# Fitting a nanobody to a bacterial plasmid stabilization protein

The surface this nanobody covers is mostly helical, with a little strand alongside, and it mixes hydrophobic side chains with charged ones. It belongs to our target, a bacterial plasmid stabilization protein.

Target sequence: MKYNIELAQEAAADVDELFYADKKLLARILKKIESLADNPREGKALTGNHKGEFSLRVGAYRIVYELNTSGHIIFILTIKHRKHVY

Starting nanobody: EVQLVESGGGVVQPGGSLRLSCAASGFTFSSYNMYWYRQAAGIERELIASITFIGITIYVDSVKGRFTISRDNSENTMYLQMNSLRAEDTGLYYCASSEGVAALADDGPDYWGQGTLVTVSS

Backbone model:
Amino acid sequence: MKYNIELAQEAAADVDELFYADKKLLARILKKIESLADNPREGKALTGNHKGEFSLRVGAYRIVYELNTSGHIIFILTIKHRKHVY
Amino acid sequence: EVQLVESGGGVVQPGGSLRLSCAASGFTFSSYNMYWYRQAAGIERELIASITFIGITIYVDSVKGRFTISRDNSENTMYLQMNSLRAEDTGLYYCASSEGVAALADDGPDYWGQGTLVTVSS
């Protein structure tokens, strides 16, 4: 069953930055987010202070998201270079 | 046959608003990414806004905060709400579509409409 995608304000700003910085990378990231709608548990489940969040890799970048399984929603929290994720 | 038909263009004063529509047919609309381009006289078309099939929106800086792209998959229609219009917004506005996000990487859309004219003048 296909999930709906929502972007947090920070993730939307991250998309805008990538659009100007590297459109080809943004296209790859958006394609991966589109595929996540069909496979929402593809990302690595995070632990500790980030329990309940998932991380999905695209190159050196990480897509961090939460799942609302009852509502079928993938909530994209951030899209950042891996050295800025923690 | 794929068709994209724009409507809603017109003449408006600076600070005014217009809502453009793009009616699509000939493909599975809900699976395609949609785009608005504009072309001012004497310059090449420029991408101004896009919306993916999953609803992620992207705007160029010159329209951000003033324009809103949206889609209604049940009506096979994309919209562009244009507020706080300026003289530099004058141009021919094109609807475009692609199956992937390739247009963001300058590969260009697969399909194009014929355009609707927007004139912002006092």

Every structure and change in binding described here is a prediction rather than a measurement. Each trial makes one replacement in the best design so far and is compared with that design. Numbering is sequential along each chain and follows no antibody scheme.

## The binding loops: CDR1, CDR2 and CDR3

Q: The starting nanobody cannot be placed reliably on the target, so the contacts of its residues are unknown. What does glycine in place of Ile58, in its CDR2 loop, do?

A: The predicted effect is negative, and Ile58 stays. Glycine removes a hydrophobic side chain and loosens the backbone, either of which might be costly.

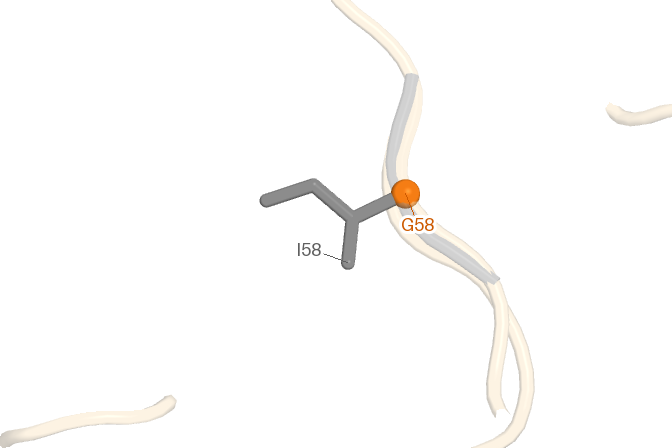
Glycine (orange) in place of Ile58 (gray), with the old binder laid onto the new pose; target residues, blue in other close-ups, are too distant to draw. In every panel, a dashed line is a polar contact in that particular model; the description keeps to bonds found in a majority of the models.

Q: How does arginine in place of Ile54, also in CDR2, fare?

A: Its predicted effect is negative. The pose remains uncertain, but a long, charged side chain may be a poor substitute for a compact hydrophobic one.

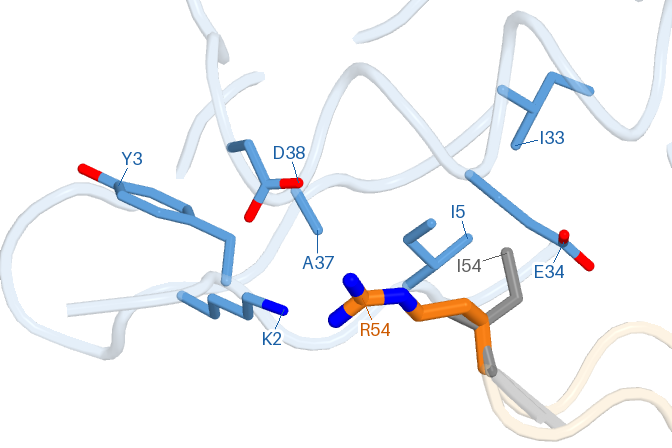
Arginine in place of Ile54, with target residues including Ile5, Ile33 and Glu34.

Q: What about glycine in place of Asp106, in CDR3?

A: The predicted effect is neutral, so the aspartate is kept. Its charge appears to contribute little in this design.

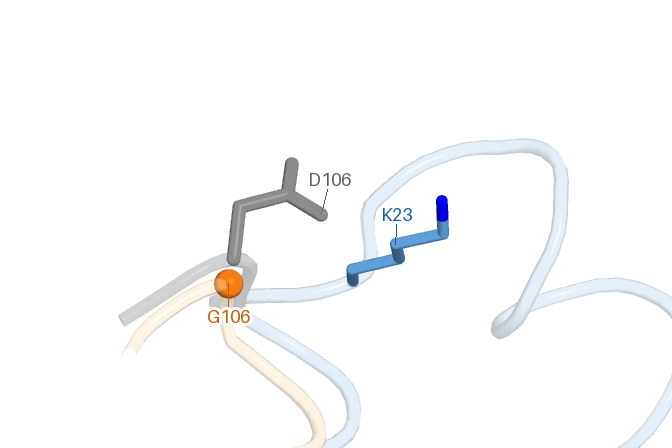
Glycine in place of Asp106, with the target's Lys23.

Q: In CDR1, what comes of lysine in place of Asn33?

A: This replacement has a negative predicted effect. Lysine adds length and a positive charge, but without a dependable pose we cannot say which matters.

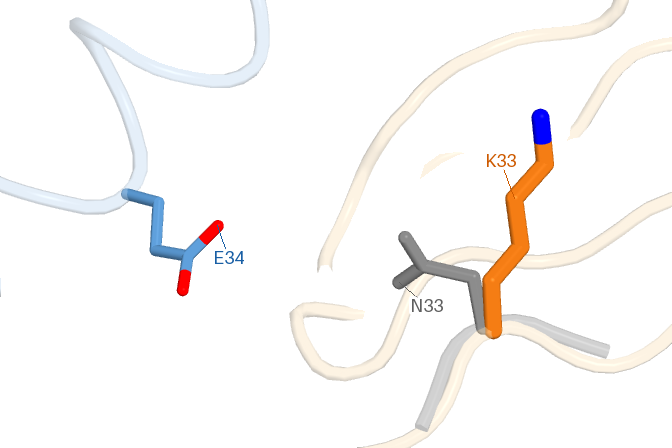
Lysine in place of the binder's Asn33, with the target's Glu34.

Q: What happens with proline in place of Leu104, in CDR3?

A: The effect is predicted to be negative. Proline restricts the backbone and lacks leucine's reach, so loop shape or packing could suffer.

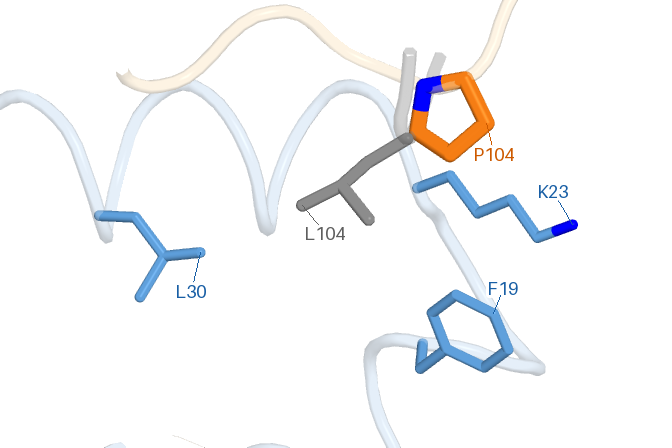
Proline in place of Leu104, with the target's Phe19, Lys23 and Leu30.

Q: Back in CDR2, how does phenylalanine in place of Ile58 compare?

A: The predicted effect is negative. With both glycine and an aromatic ring falling short, this position seems to prefer isoleucine's intermediate size or branched shape.

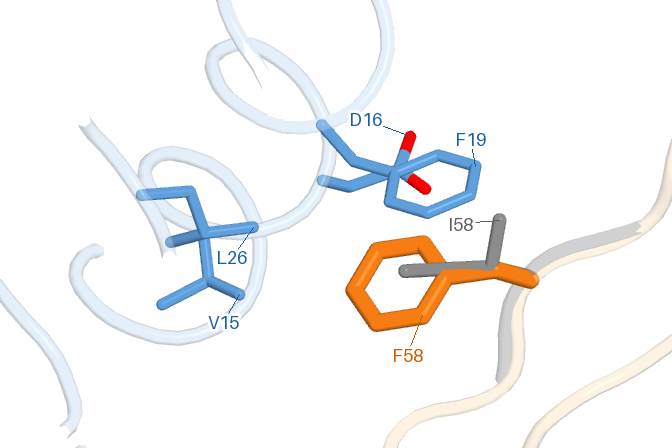
Phenylalanine in place of Ile58, with the old binder laid onto the new pose and the target's Val15, Asp16, Phe19 and Leu26.

Q: What does isoleucine in place of Thr52 do in the same loop?

A: Predicted binding is essentially unchanged, and threonine stays. Both side chains branch close to the backbone, and threonine's hydroxyl appears dispensable.

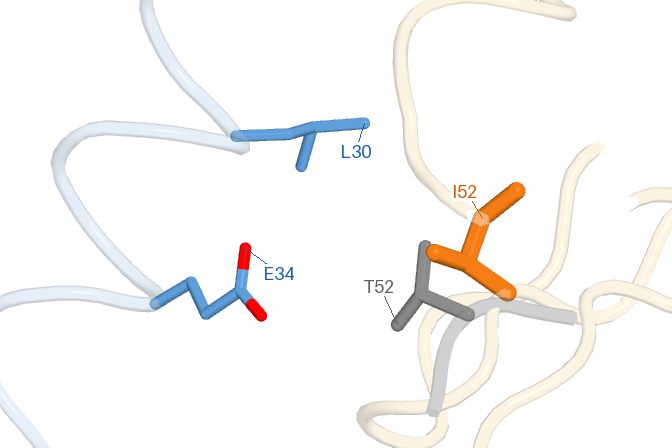
Isoleucine in place of Thr52, with the target's Leu30 and Glu34.

Q: And methionine in place of Ile56, further along CDR2?

A: Here the predicted effect is negative. Methionine is also hydrophobic, but unbranched and more flexible, which suggests that shape matters too.

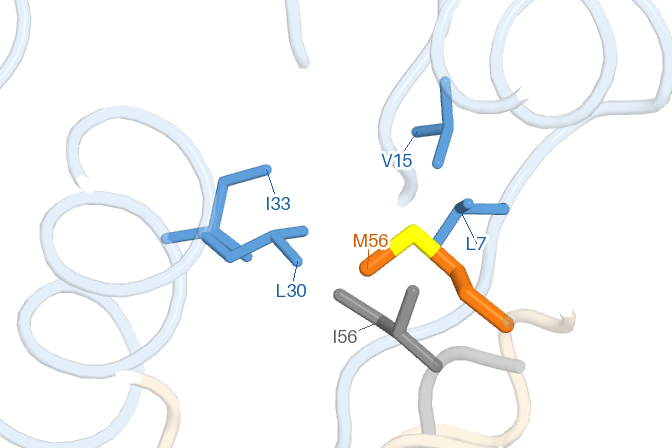
Methionine in place of Ile56, with the target's Leu7, Val15, Leu30 and Ile33.

Q: How does CDR3 respond to asparagine in place of Asp106?

A: The predicted effect is neutral, and the replacement is set aside. Asparagine keeps roughly the same shape without the charge, another sign that the charge is optional.

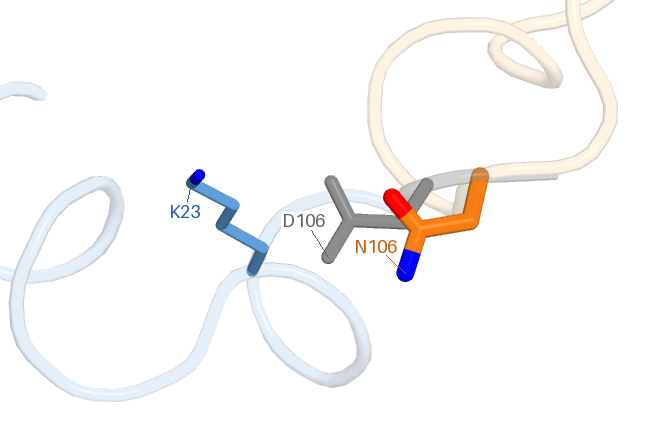
Asparagine in place of Asp106, with the target's Lys23.

Q: What about glutamate in place of Leu104, in that same loop?

A: The predicted effect comes out negative, leaving the start as the best design so far. No reliable contacts explain it, but together with proline it suggests a preference for a leucine-like hydrophobic side chain.

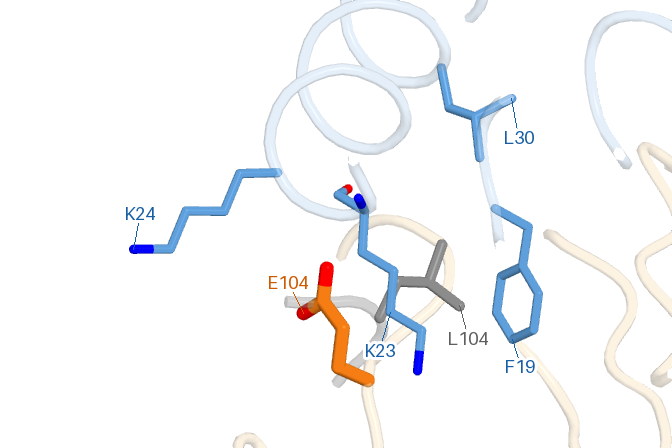
Glutamate in place of Leu104, with the target's Phe19, Lys23, Lys24 and Leu30.

Q: What comes of serine in place of Phe53, in CDR2?

A: The predicted effect is positive, and this becomes the best design so far. The nanobody can now be placed with some confidence, and Ser53 just grazes the target's Glu34. So little contact suggests that the benefit comes from removing a bulky ring that hindered the loop's fit.

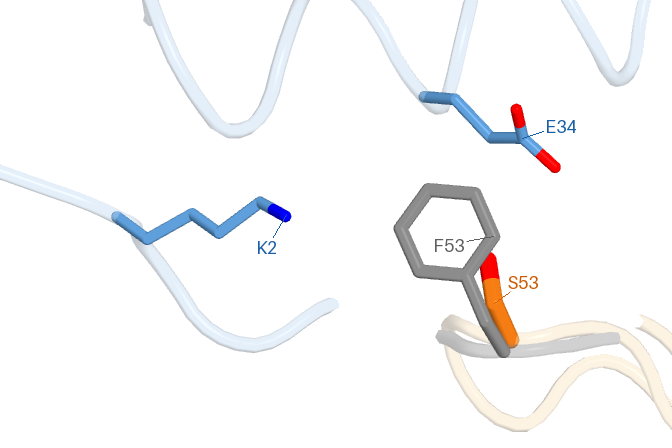
Serine in place of Phe53, with the target's Lys2 and Glu34.

## The target's hydrophobic patch and neighboring lysines

Q: With Ser53 carried forward, Leu104 in CDR3 lightly brushes the target's Phe19, Lys23 and Leu30. What does isoleucine in place of Leu104 do?

A: The predicted effect is neutral, so leucine remains. Ile104 rests against the target's Phe19 and Leu26, and the binder's Asp106 gains a salt bridge to the target's Lys23. Either hydrophobic isomer seems to serve, and the new contacts bring no net predicted gain.

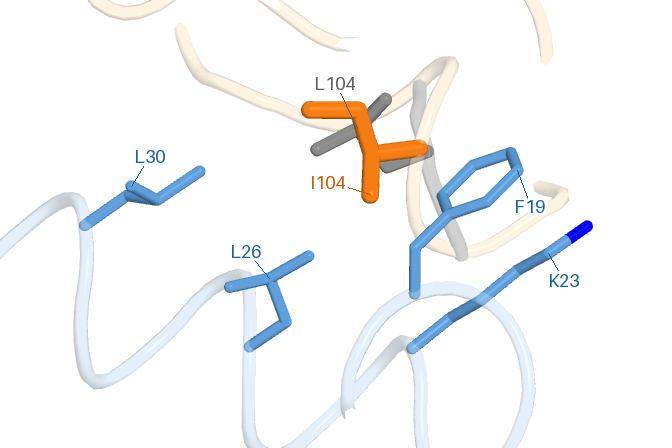
Isoleucine in place of Leu104, with the target's Phe19, Lys23, Leu26 and Leu30.

Q: Ile56 in CDR2 nestles against the target's Leu7, Leu30 and Ile33. How does valine in place of Ile56 fare?

A: It has a negative predicted effect. Valine still meets the target's Leu7 and Leu30, but trades Ile33 for Val15. One carbon smaller, it probably fills this hydrophobic patch less completely.

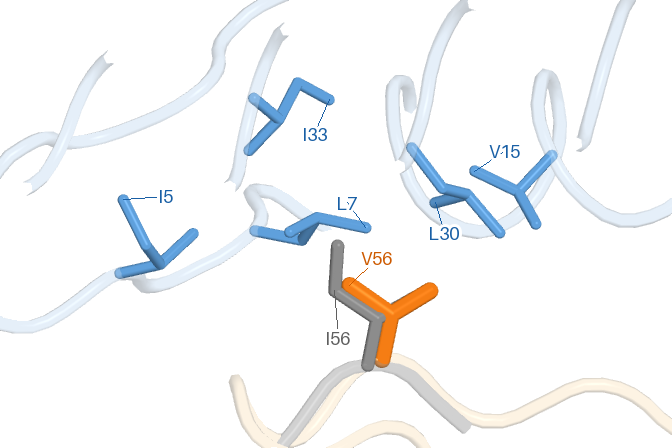
Valine in place of Ile56, with the target's Ile5, Leu7, Val15, Leu30 and Ile33.

Q: Starting from those same three contacts, what happens with phenylalanine in place of Ile56?

A: The predicted effect is negative, and isoleucine is retained. The pose becomes too uncertain to assign contacts. Since methionine, valine and phenylalanine all fall behind, the patch seems to select for isoleucine's particular size and shape.

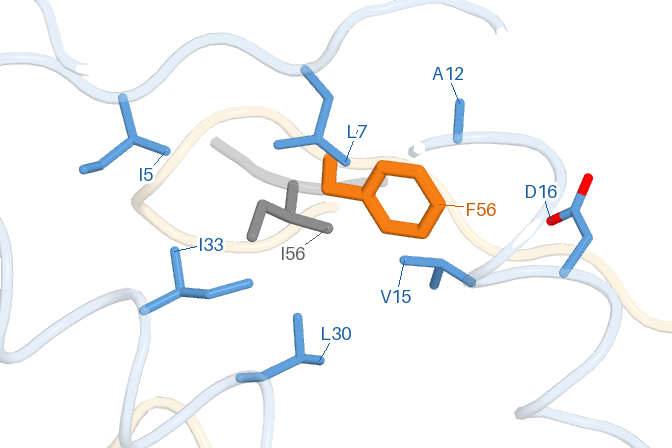
Phenylalanine in place of Ile56, with target residues including Leu7, Val15, Leu30 and Ile33.

Q: Ala105 in CDR3 lies against the target's Lys23 and Lys24. What does aspartate in place of Ala105 do?

A: The effect on predicted binding is negative, so alanine stays. The variant has no trustworthy pose. An acid beside two lysines looks attractive, but lysine also has a long hydrocarbon stem, which may suit a small methyl group better than a charge that must shed water to fit.

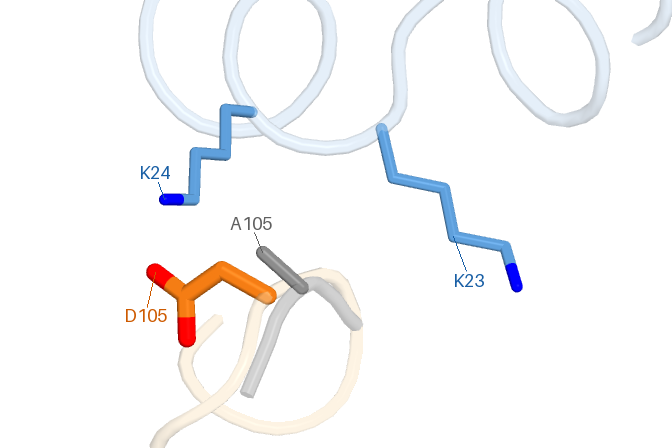
Aspartate in place of Ala105, with the target's Lys23 and Lys24.

## Along the target helix from Lys24 to Glu34

Q: Val101 in CDR3 sits on the target's Ala27 and Leu30. What about tyrosine in place of Val101?

A: The predicted effect is positive, and Tyr101 joins Ser53 in the best design so far. Tyrosine keeps both contacts, extends to the target's Lys31 and Glu34, and forms a hydrogen bond with Glu34. It probably suits this stretch of helix because its ring covers nonpolar surface while its hydroxyl reaches a polar partner.

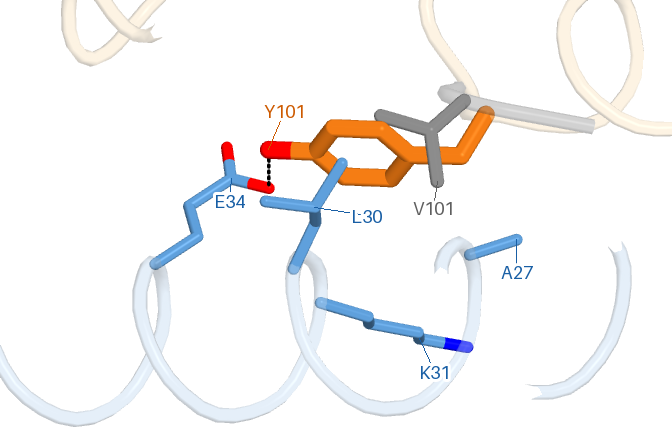
Tyrosine in place of Val101, with the target's Ala27, Leu30, Lys31 and Glu34.

Q: Thr52 in CDR2 makes only glancing contact with the target's Leu30. How does alanine in place of Thr52 compare?

A: Its predicted effect is positive, and Ala52 is carried forward. Alanine has no consistent contact with the target, so contacts do not explain the gain. Isoleucine was neutral here in the starting design, so perhaps losing the branch it shares with threonine lets neighboring residues settle.

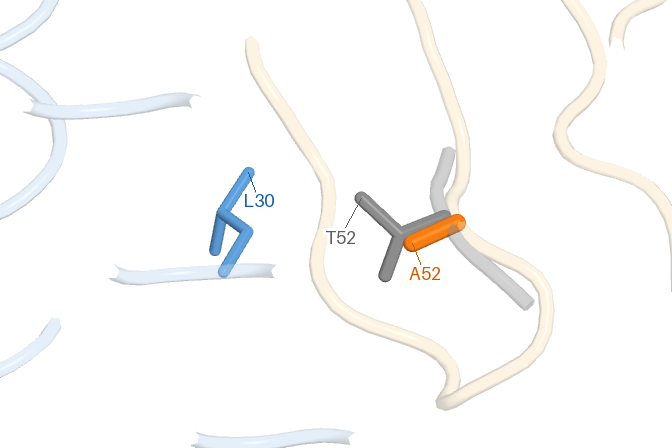
Alanine in place of Thr52, with the target's Leu30.

Q: Asp106 in CDR3 only skims the target's Lys24. What happens with tyrosine in place of Asp106?

A: The predicted effect is strongly negative, and aspartate stays. The binder's Tyr106 and Ala105 now press on the target's Ala27, and its Leu104 on the target's Leu30. Meanwhile, the binder's Tyr101 loses Ala27, and its framework residues Val60 and Asp61 lose their packing against the target's Phe19 and Tyr20, respectively. Glycine and asparagine were tolerated earlier, so the likely problem is that the large ring shifts how the nanobody sits.

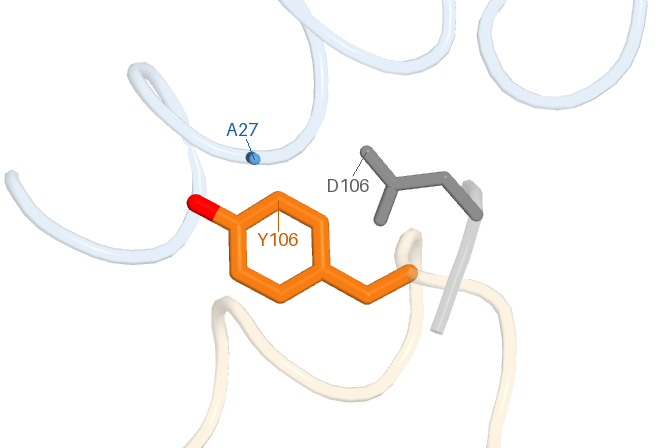
Tyrosine in place of Asp106, with the old binder laid onto the new pose and the target's Ala27.

## The whole interface

The best design overall has alanine in place of Thr52, serine in place of Phe53 and tyrosine in place of Val101. Its predicted binding is far better than that of the start, and its interface is modelled with moderate confidence.

Final nanobody: EVQLVESGGGVVQPGGSLRLSCAASGFTFSSYNMYWYRQAAGIERELIASIASIGITIYVDSVKGRFTISRDNSENTMYLQMNSLRAEDTGLYYCASSEGYAALADDGPDYWGQGTLVTVSS

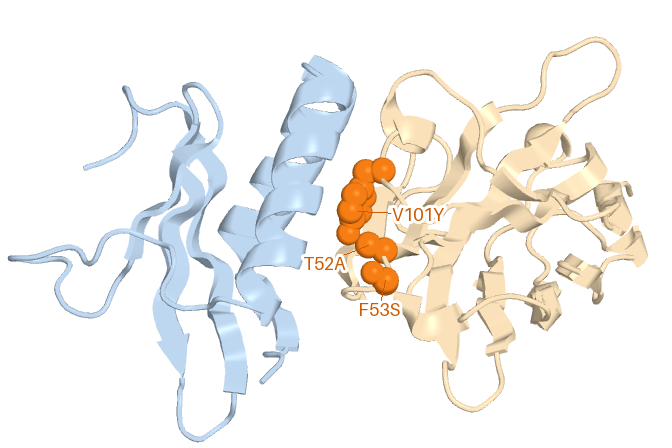
The final complex, with the target in pale blue, the binder in pale orange and side chains that differ from the start as orange spheres.

The predictions favor a binder that brings three CDR2 isoleucines to the target's hydrophobic surface. Ile54 meets the target's Ile5, Ile33 and Glu34; Ile56 meets its Leu7, Leu30 and Ile33; and Ile58 meets its Val15 and Phe19. Every replacement tried at these positions has a negative predicted effect. Beside them, at binder positions 52 and 53, small side chains with little or no target contact are favored.

In CDR3, the preference is for tyrosine at 101, lying along the helix and hydrogen bonding to the target's Glu34, with leucine or isoleucine at 104 and alanine at 105. The framework also contributes, although no trial tests it. Its Leu47 and Val60 rest on the target's Phe19, its Asp61 hydrogen bonds to the target's Tyr20, and its Lys64 forms a salt bridge with the target's Asp16.

The predictions argue against the charged replacements tried at binder positions 33, 54, 104 and 105, against proline at 104, and against resizing the isoleucines at 56 and 58. They also disfavor a bulky ring at 53 and especially at 106, where new local contacts come with losses elsewhere in the interface.